# Antibody Fv replacements against a Vulgatibacter Rieske protein

Target, a Rieske-family iron-sulfur cluster-binding protein from Vulgatibacter (possibly a single domain): MATNSTLVRLGTPDLAEGELRGYEPEGGRLVCLAKVDGAYLAVDDWCNHAGCLLSAGWIERREGRPMVVCPCHEIGFDLETGKNLVAPEICGDQQAFRVVEEGGILFAEIAEREER

Starting Fv: VH: EVQLQESGPSLVKPSQTLSLTCSVTGDSITIGIWSWIRKFPGNKLEYMGYIDNKGRTTYHPSLKSRISITRDTSKNQYYLQLNSVTTEDTATYYCASRKPDVWGAGTTVTVSS VL: DIVLTQSPATLSVTPGDSVSLSCRASQSVYIVLHWYQQKSHESPRLLIKYASERVSGIPSRFSGSGSGTDFTLSINSVETEDFGMYFCQQRFNIFQTFGGGTKLEIK

Predicted starting complex, target first:
Amino acid sequence: MATNSTLVRLGTPDLAEGELRGYEPEGGRLVCLAKVDGAYLAVDDWCNHAGCLLSAGWIERREGRPMVVCPCHEIGFDLETGKNLVAPEICGDQQAFRVVEEGGILFAEIAEREER
Amino acid sequence: EVQLQESGPSLVKPSQTLSLTCSVTGDSITIGIWSWIRKFPGNKLEYMGYIDNKGRTTYHPSLKSRISITRDTSKNQYYLQLNSVTTEDTATYYCASRKPDVWGAGTTVTVSS
Amino acid sequence: DIVLTQSPATLSVTPGDSVSLSCRASQSVYIVLHWYQQKSHESPRLLIKYASERVSGIPSRFSGSGSGTDFTLSINSVETEDFGMYFCQQRFNIFQTFGGGTKLEIK
Repeated sequence: MATNSTLVRLGTPDLAEGELRGYEPEGGRLVCLAKVDGAYLAVDDWCNHAGCLLSAGWIERREGRPMVVCPCHEIGFDLETGKNLVAPEICGDQQAFRVVEEGGILFAEIAEREER
Repeated sequence: EVQLQESGPSLVKPSQTLSLTCSVTGDSITIGIWSWIRKFPGNKLEYMGYIDNKGRTTYHPSLKSRISITRDTSKNQYYLQLNSVTTEDTATYYCASRKPDVWGAGTTVTVSS
Repeated sequence: DIVLTQSPATLSVTPGDSVSLSCRASQSVYIVLHWYQQKSHESPRLLIKYASERVSGIPSRFSGSGSGTDFTLSINSVETEDFGMYFCQQRFNIFQTFGGGTKLEIK
């Protein structure tokens, strides 16, 4: 069975270290892009707890892990894995997206349902 | 460096509207969360509400009928209005950002006839 | 609202003493509990975030512990600049709340 992915175009982002940027593609998934230790990391921008946008939050370290903090209730998610690092009992993990490059353009790769 | 400074009247009469301004430098109020917090005599702190990066507001339920938080992005300022004040609204009012965690110096407002 | 109860209301100590301040929440706030210091005529300053993580620049004599409903701020070997008010704050609920404070004063 083939697994299809949707690519959300990020362009050539120029984020500073520790910066967050939200991407709201028409009809697509919301993406939170982060710059951490010189690398780009991406997670679903729609916070699983109450639907606030993670890109409106900030980045902290929790036990050495880069964590995006939701501005509404300060639930934090690991930017590499999407794991809820603060209160996993209240809501699940965010989906982490692989950041890929094609032709000098960055994309967030979002696994979608299989097409038949 | 982010800095916040409150300004407004130090004395307001009962039943009037309290209006305060927070002037922000060092960061744009279109990024992050911008709050109003007050400290009553006796050191009790109350979180009043906030305005987010899209201009959406959230207010404490006990204040919801009387409070308004607004902003002017061209001046990089946000505002508190508290209607129908009573002597129980006498407090030191702070504006604050959540990240970085920075508070203004506070402004003391007395509600008295 | 989540009620935070701080105890004791006042701690009278001599510089060099070690102290613990308590904050108890009316319901679980998990680890979303922060500690502030406020000295006379100053705005609050964040000391500890997420129950136990010291903010950059805060002396190592400050430490925090706890989760759920019971939290402690500890100060090893109190220094003269440490006297003032200490508040806990929960940010787990969108309607954040503060404890009533503990005054740390010189004996």

The site combines a strand running through W58, E60 and R62, a stretch from P71 to I75, and a loop spanning V86 to I90. Target residues have no prefix; H: and L: mark the binder's heavy and light chains, each numbered sequentially. All structures and binding effects here are computed, not measured. Each step modifies the incumbent, the best design so far, and is compared with it.

## H:R98→I and L:I31→Y

H:R98, in CDR-H3, lies against W58, while L:I31, in CDR-L1, contacts R62 and V86. With both replaced, predicted binding drops sharply, and the incumbent stays. No reliable pose emerges. Lost charge or a crowding tyrosine could be responsible, but the two cannot be separated.

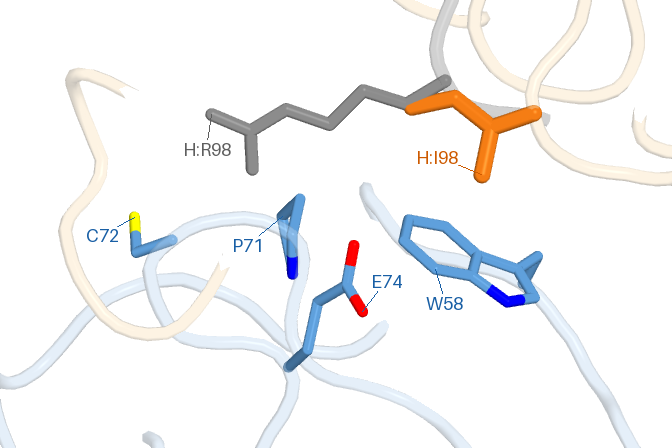
H:R98→I beside W58, P71, C72 and E74, with the old side chain gray, the new one orange and the target blue. The close-ups each come from a single predicted structure, whose polar contacts are dashed; the discussion ignores those that don't recur across predictions.

## H:D101→S

H:D101, in CDR-H3, has no lasting target contact. The replacement tightens the modelled hold and is carried forward. Serine makes no steady contact either, but L:Y50 gains R62, and L:E53 settles against the like-charged E63. The effect looks indirect; shedding a negative charge may suit this glutamate-rich site.

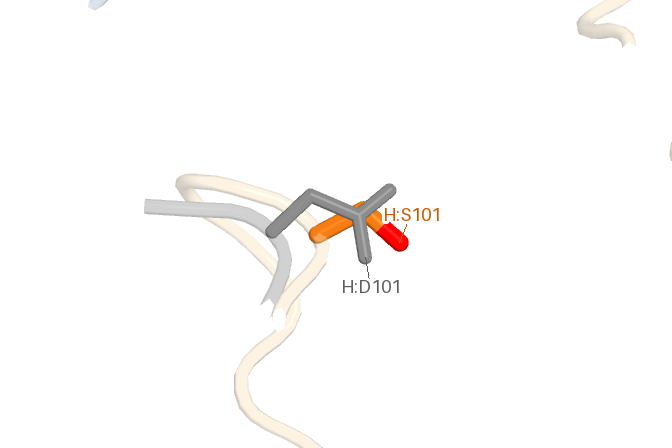
H:D101→S, with the old binder laid onto the new pose and no target residue near enough to draw.

## H:K99→P

H:K99, in CDR-H3, rests on W58 and I59. Bearing proline, the binder is predicted to bind more strongly and becomes the incumbent. Proline keeps only W58, and H:R98 loses a hydrogen bond to the P71 backbone. However, E74 gains packing from L:V32 and a hydrogen bond from L:H34, suggesting that better seating around E74 outweighs the losses.

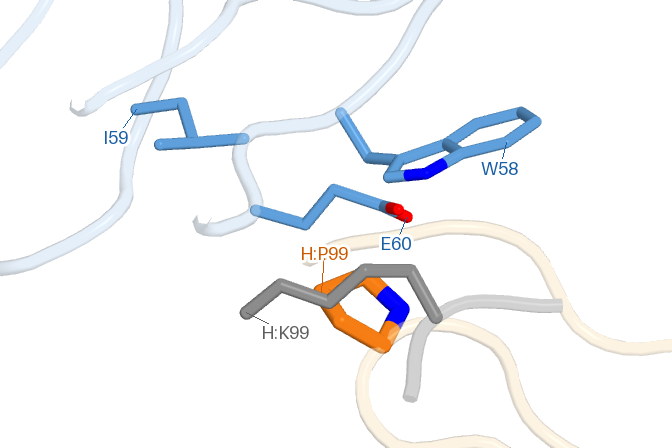
H:K99→P with W58, I59 and E60.

## L:Y30→L and L:Y50→L

L:Y30, in CDR-L1, covers A87, E89 and I90; L:Y50, in CDR-L2, covers R62, M67 and V86. With two leucines, computed binding falls steeply, and the pair is discarded. The complex has no dependable pose. Leucine probably cannot match the breadth of an aromatic ring at one or both positions.

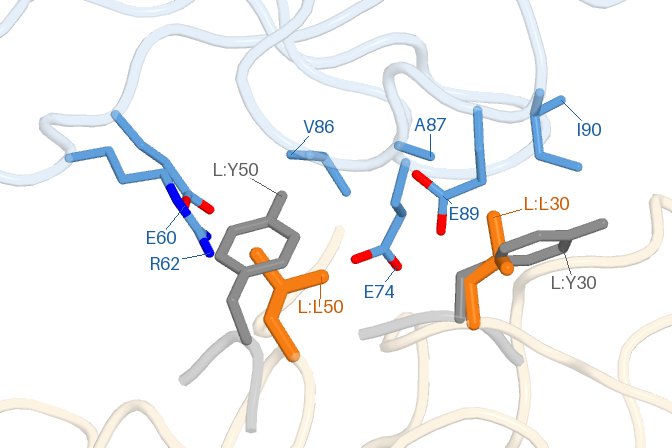
L:Y30→L and L:Y50→L with E60, R62, E74, V86, A87, E89 and I90.

## L:R91→W

L:R91, in CDR-L3, packs against E74 and forms a salt bridge with it. The predicted hold is far looser with tryptophan, so arginine stays. The variant cannot be placed with confidence. A bulky neutral ring presumably leaves the E74 carboxylate short of a charged partner.

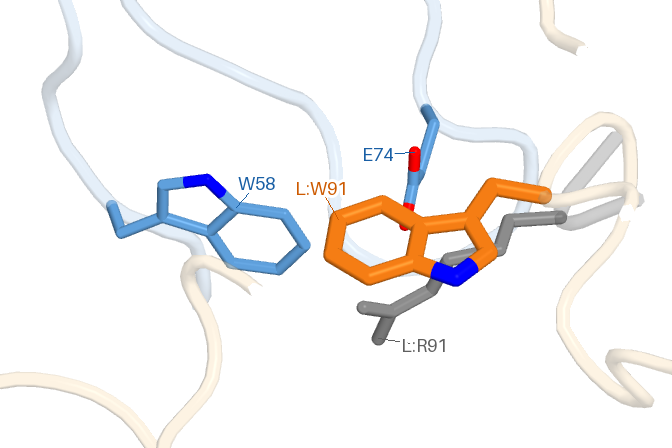
L:R91→W, laid onto the earlier design's pose, with W58 and E74.

## L:K49→R

Framework residue L:K49 forms a salt bridge with E60 and a hydrogen bond to the R61 backbone. Bearing arginine, the binder is expected to bind less strongly and is set aside. Both interactions survive, but L:E53 loses its contacts with E63, including a backbone hydrogen bond. The larger side chain may disturb this edge of the interface.

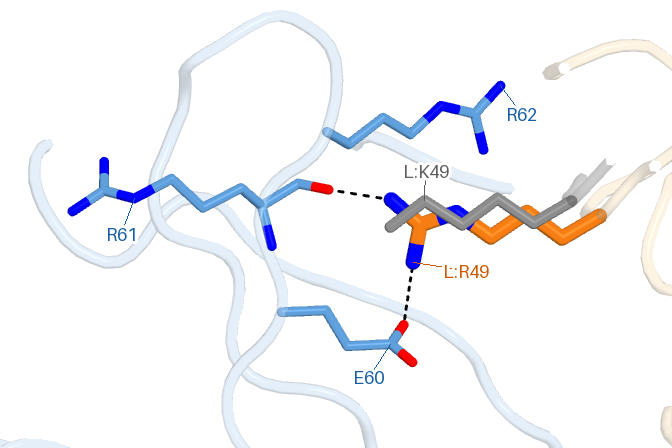
L:K49→R with E60, R61 and R62.

## L:F92→L

L:F92, in CDR-L3, sits against H73 and I90. With leucine, modelled binding drops, and the incumbent stands. Leucine only brushes C72, H73 and I75, and L:V32 comes off E74. The ring seems to fill space that a smaller hydrophobic group cannot.

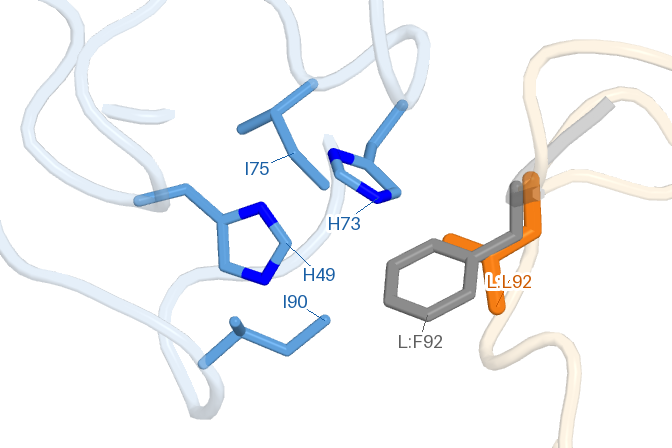
L:F92→L with H49, H73, I75 and I90.

## H:G32→K and H:Y50→F

H:G32, in CDR-H1, grazes W58, and H:Y50, in CDR-H2, grazes P71. Together the replacements loosen the predicted hold, and neither is kept. Neither new residue makes steady contact. L:Y50 gains a hydrogen bond to E60, but those from H:N53 to the S55 backbone and from L:H34 to E74 disappear. Either replacement could have shifted the fit.

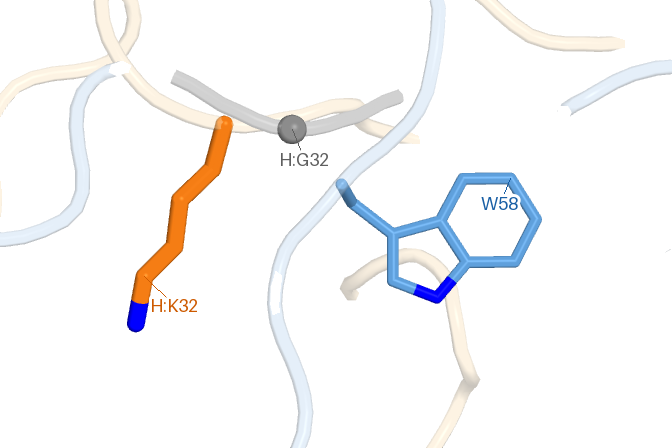
H:G32→K near W58.

## L:I31→V

L:I31 now leans on V86. Bearing valine, the binder has about the same predicted strength, so the incumbent is retained. Valine reaches V86 too, suggesting that isoleucine's extra carbon adds little.

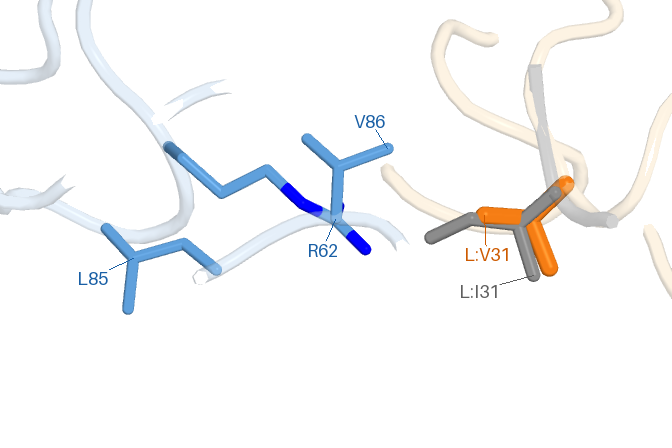
L:I31→V with R62, L85 and V86.

## H:P99→Q and L:I94→M

H:P99 contacts W58, and L:I94, in CDR-L3, contacts C72. Computed binding rises, and both replacements enter the incumbent. Glutamine lies against E60 as well as W58, L:M94 makes a backbone-to-backbone hydrogen bond with C72, and L:Y50 gains a hydrogen bond to E60. Fuller coverage of E60 or a better-placed CDR-L3 could explain the gain; neither replacement is tested alone.

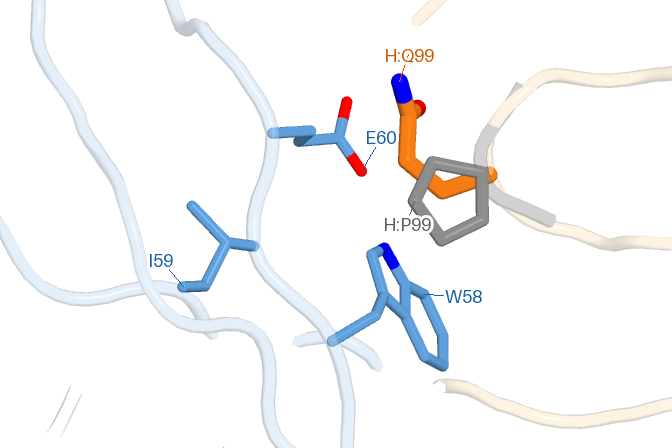
H:P99→Q with W58, I59 and E60.

## H:Y50→L

H:Y50 makes only glancing contact with P71. Leucine gives a looser modelled hold and is not adopted. It has no steady contact, and the backbone bond between L:M94 and C72 is lost. The tyrosine may help support the neighbouring CDR-L3.

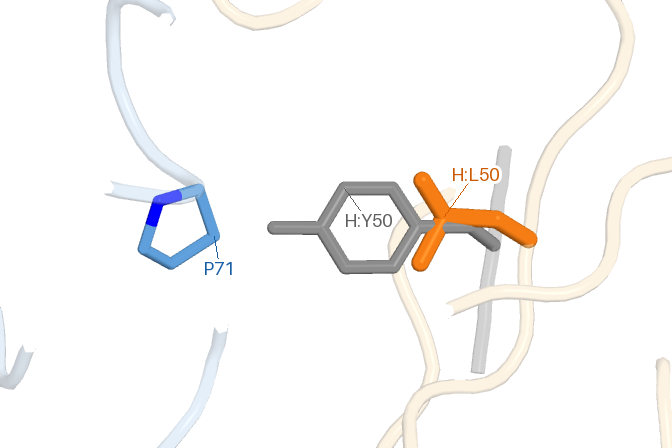
H:Y50→L near P71.

## H:N53→D

H:N53, in CDR-H2, hydrogen-bonds to the S55 backbone. Bearing aspartate, the binder is predicted to bind less strongly, so asparagine remains. The bond vanishes, leaving a faint contact with L20. Asparagine probably donates to a backbone carbonyl, which a carboxylate cannot do.

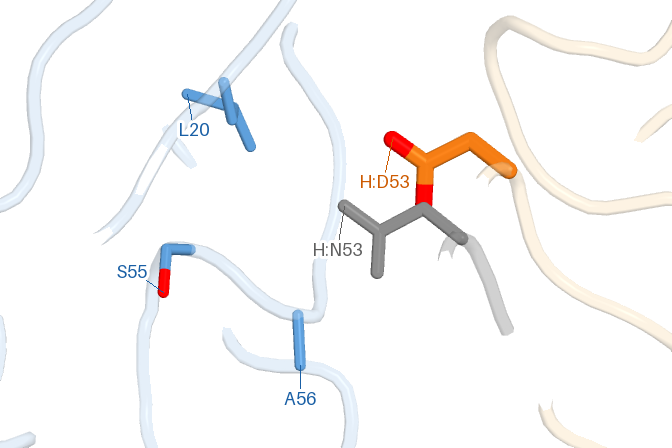
H:N53→D with L20, S55 and A56.

## L:V32→R and L:F92→N

L:V32, in CDR-L1, meets E74, while L:F92 now spans H49, H73 and I90. Predicted binding drops greatly, and the pair is rejected.

Arginine reaches E74, V86 and the H73 backbone, and H:Q99 picks up I59, but asparagine hardly meets H73. Both H:R98 and L:K49 lose their salt bridges to E60, and L:H34 loses its bond to E74. Losing the ring probably contributes, as it did with leucine, and arginine may also crowd the established contacts.

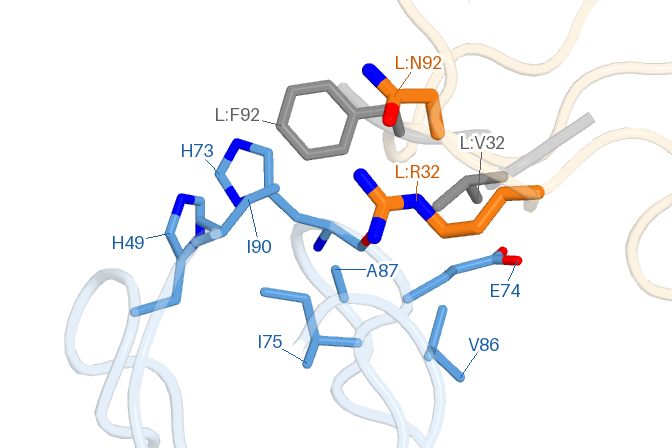
L:V32→R and L:F92→N with H49, H73, E74, I75, V86, A87 and I90.

## H:I31→S and H:R98→Y

H:I31, in CDR-H1, touches E19. H:R98 packs against W58 and now forms salt bridges with E60 and E74. The computed hold is much looser after these replacements, and the incumbent stays.

Serine loses E19. Tyrosine keeps W58 and hydrogen-bonds to E74, but cannot form salt bridges. H:N53 also releases S55, and L:V32 and L:H34 release E74. The missing charge is a likely cause, though serine may share the blame.

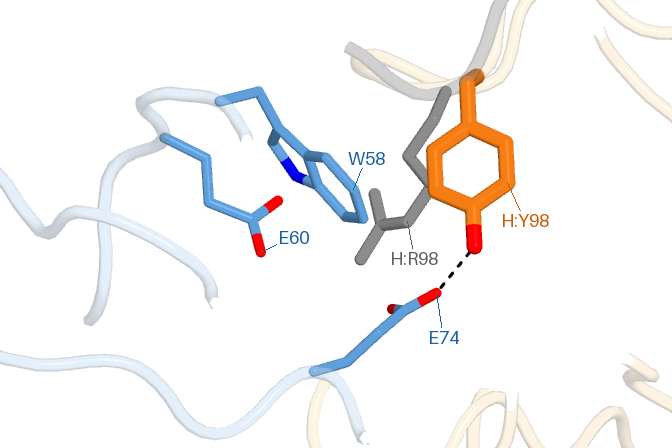
H:R98→Y with W58, E60 and E74.

## L:R91→E

L:R91 still pairs with E74. Bearing glutamate, the binder is expected to bind far less strongly and is dropped. No trustworthy pose results. Two carboxylates would repel, and the similar result with tryptophan points to a need for positive charge here.

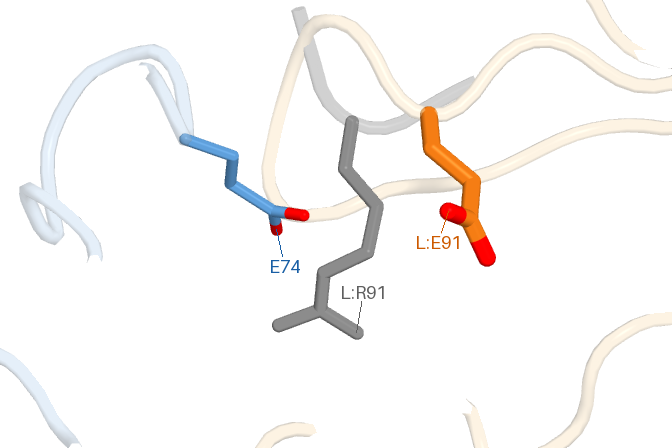
L:R91→E beside E74.

## H:R98→V

H:R98 lies on W58 and links E60 with E74. With valine, modelled binding drops, so arginine is kept. Valine retains W58 but neither salt bridge, suggesting that hydrophobic contact supplies only part of arginine's contribution.

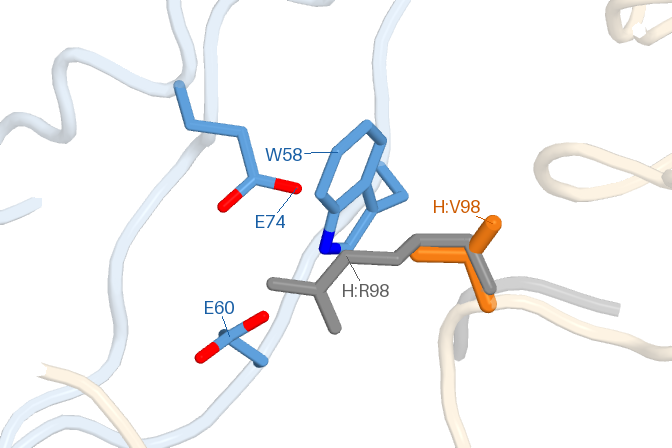
H:R98→V with W58, E60 and E74.

## The resulting design

The best design overall carries H:D101→S, H:K99→Q (by way of proline) and L:I94→M. It is predicted to bind far better than the starting Fv, with a confidently modelled interface.

Final Fv: VH: EVQLQESGPSLVKPSQTLSLTCSVTGDSITIGIWSWIRKFPGNKLEYMGYIDNKGRTTYHPSLKSRISITRDTSKNQYYLQLNSVTTEDTATYYCASRQPSVWGAGTTVTVSS VL: DIVLTQSPATLSVTPGDSVSLSCRASQSVYIVLHWYQQKSHESPRLLIKYASERVSGIPSRFSGSGSGTDFTLSINSVETEDFGMYFCQQRFNMFQTFGGGTKLEIK

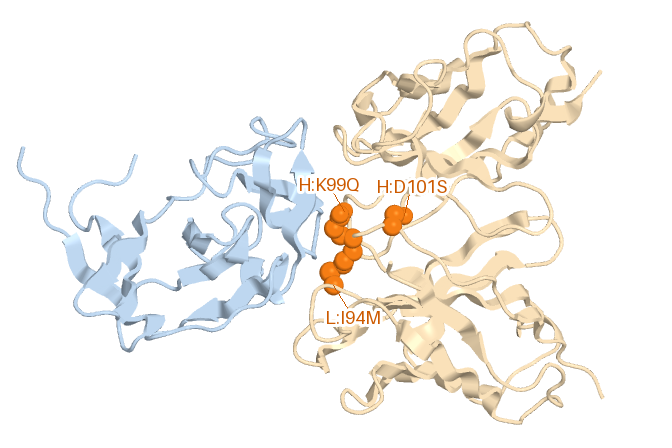
The whole final complex, target pale blue and binder pale orange, with side chains that differ from the start as orange spheres.

## What this target wants from a binder

The predictions favor positive side chains facing the two central glutamates: arginine at L:91 for E74, arginine at H:98 for both E60 and E74, and lysine rather than arginine at L:49 for E60. L:V32 and L:H34 complete the setting around E74.

Around this core, they favor phenylalanine at L:92 against H49, H73 and I90, and keeping the tyrosines at L:30 and L:50, though these were tested only together. Asparagine suits H:53 beside the S55 backbone, and tyrosine suits H:50 despite its faint contact. L:31 accepts isoleucine or valine against V86. Serine is preferred to aspartate at H:101, and H:Q99 with L:M94 is favored as a pair.

The modelled results argue against removing the charge at H:98 or L:91, placing an acid at L:91 or H:53, and trading these aromatic rings for smaller side chains.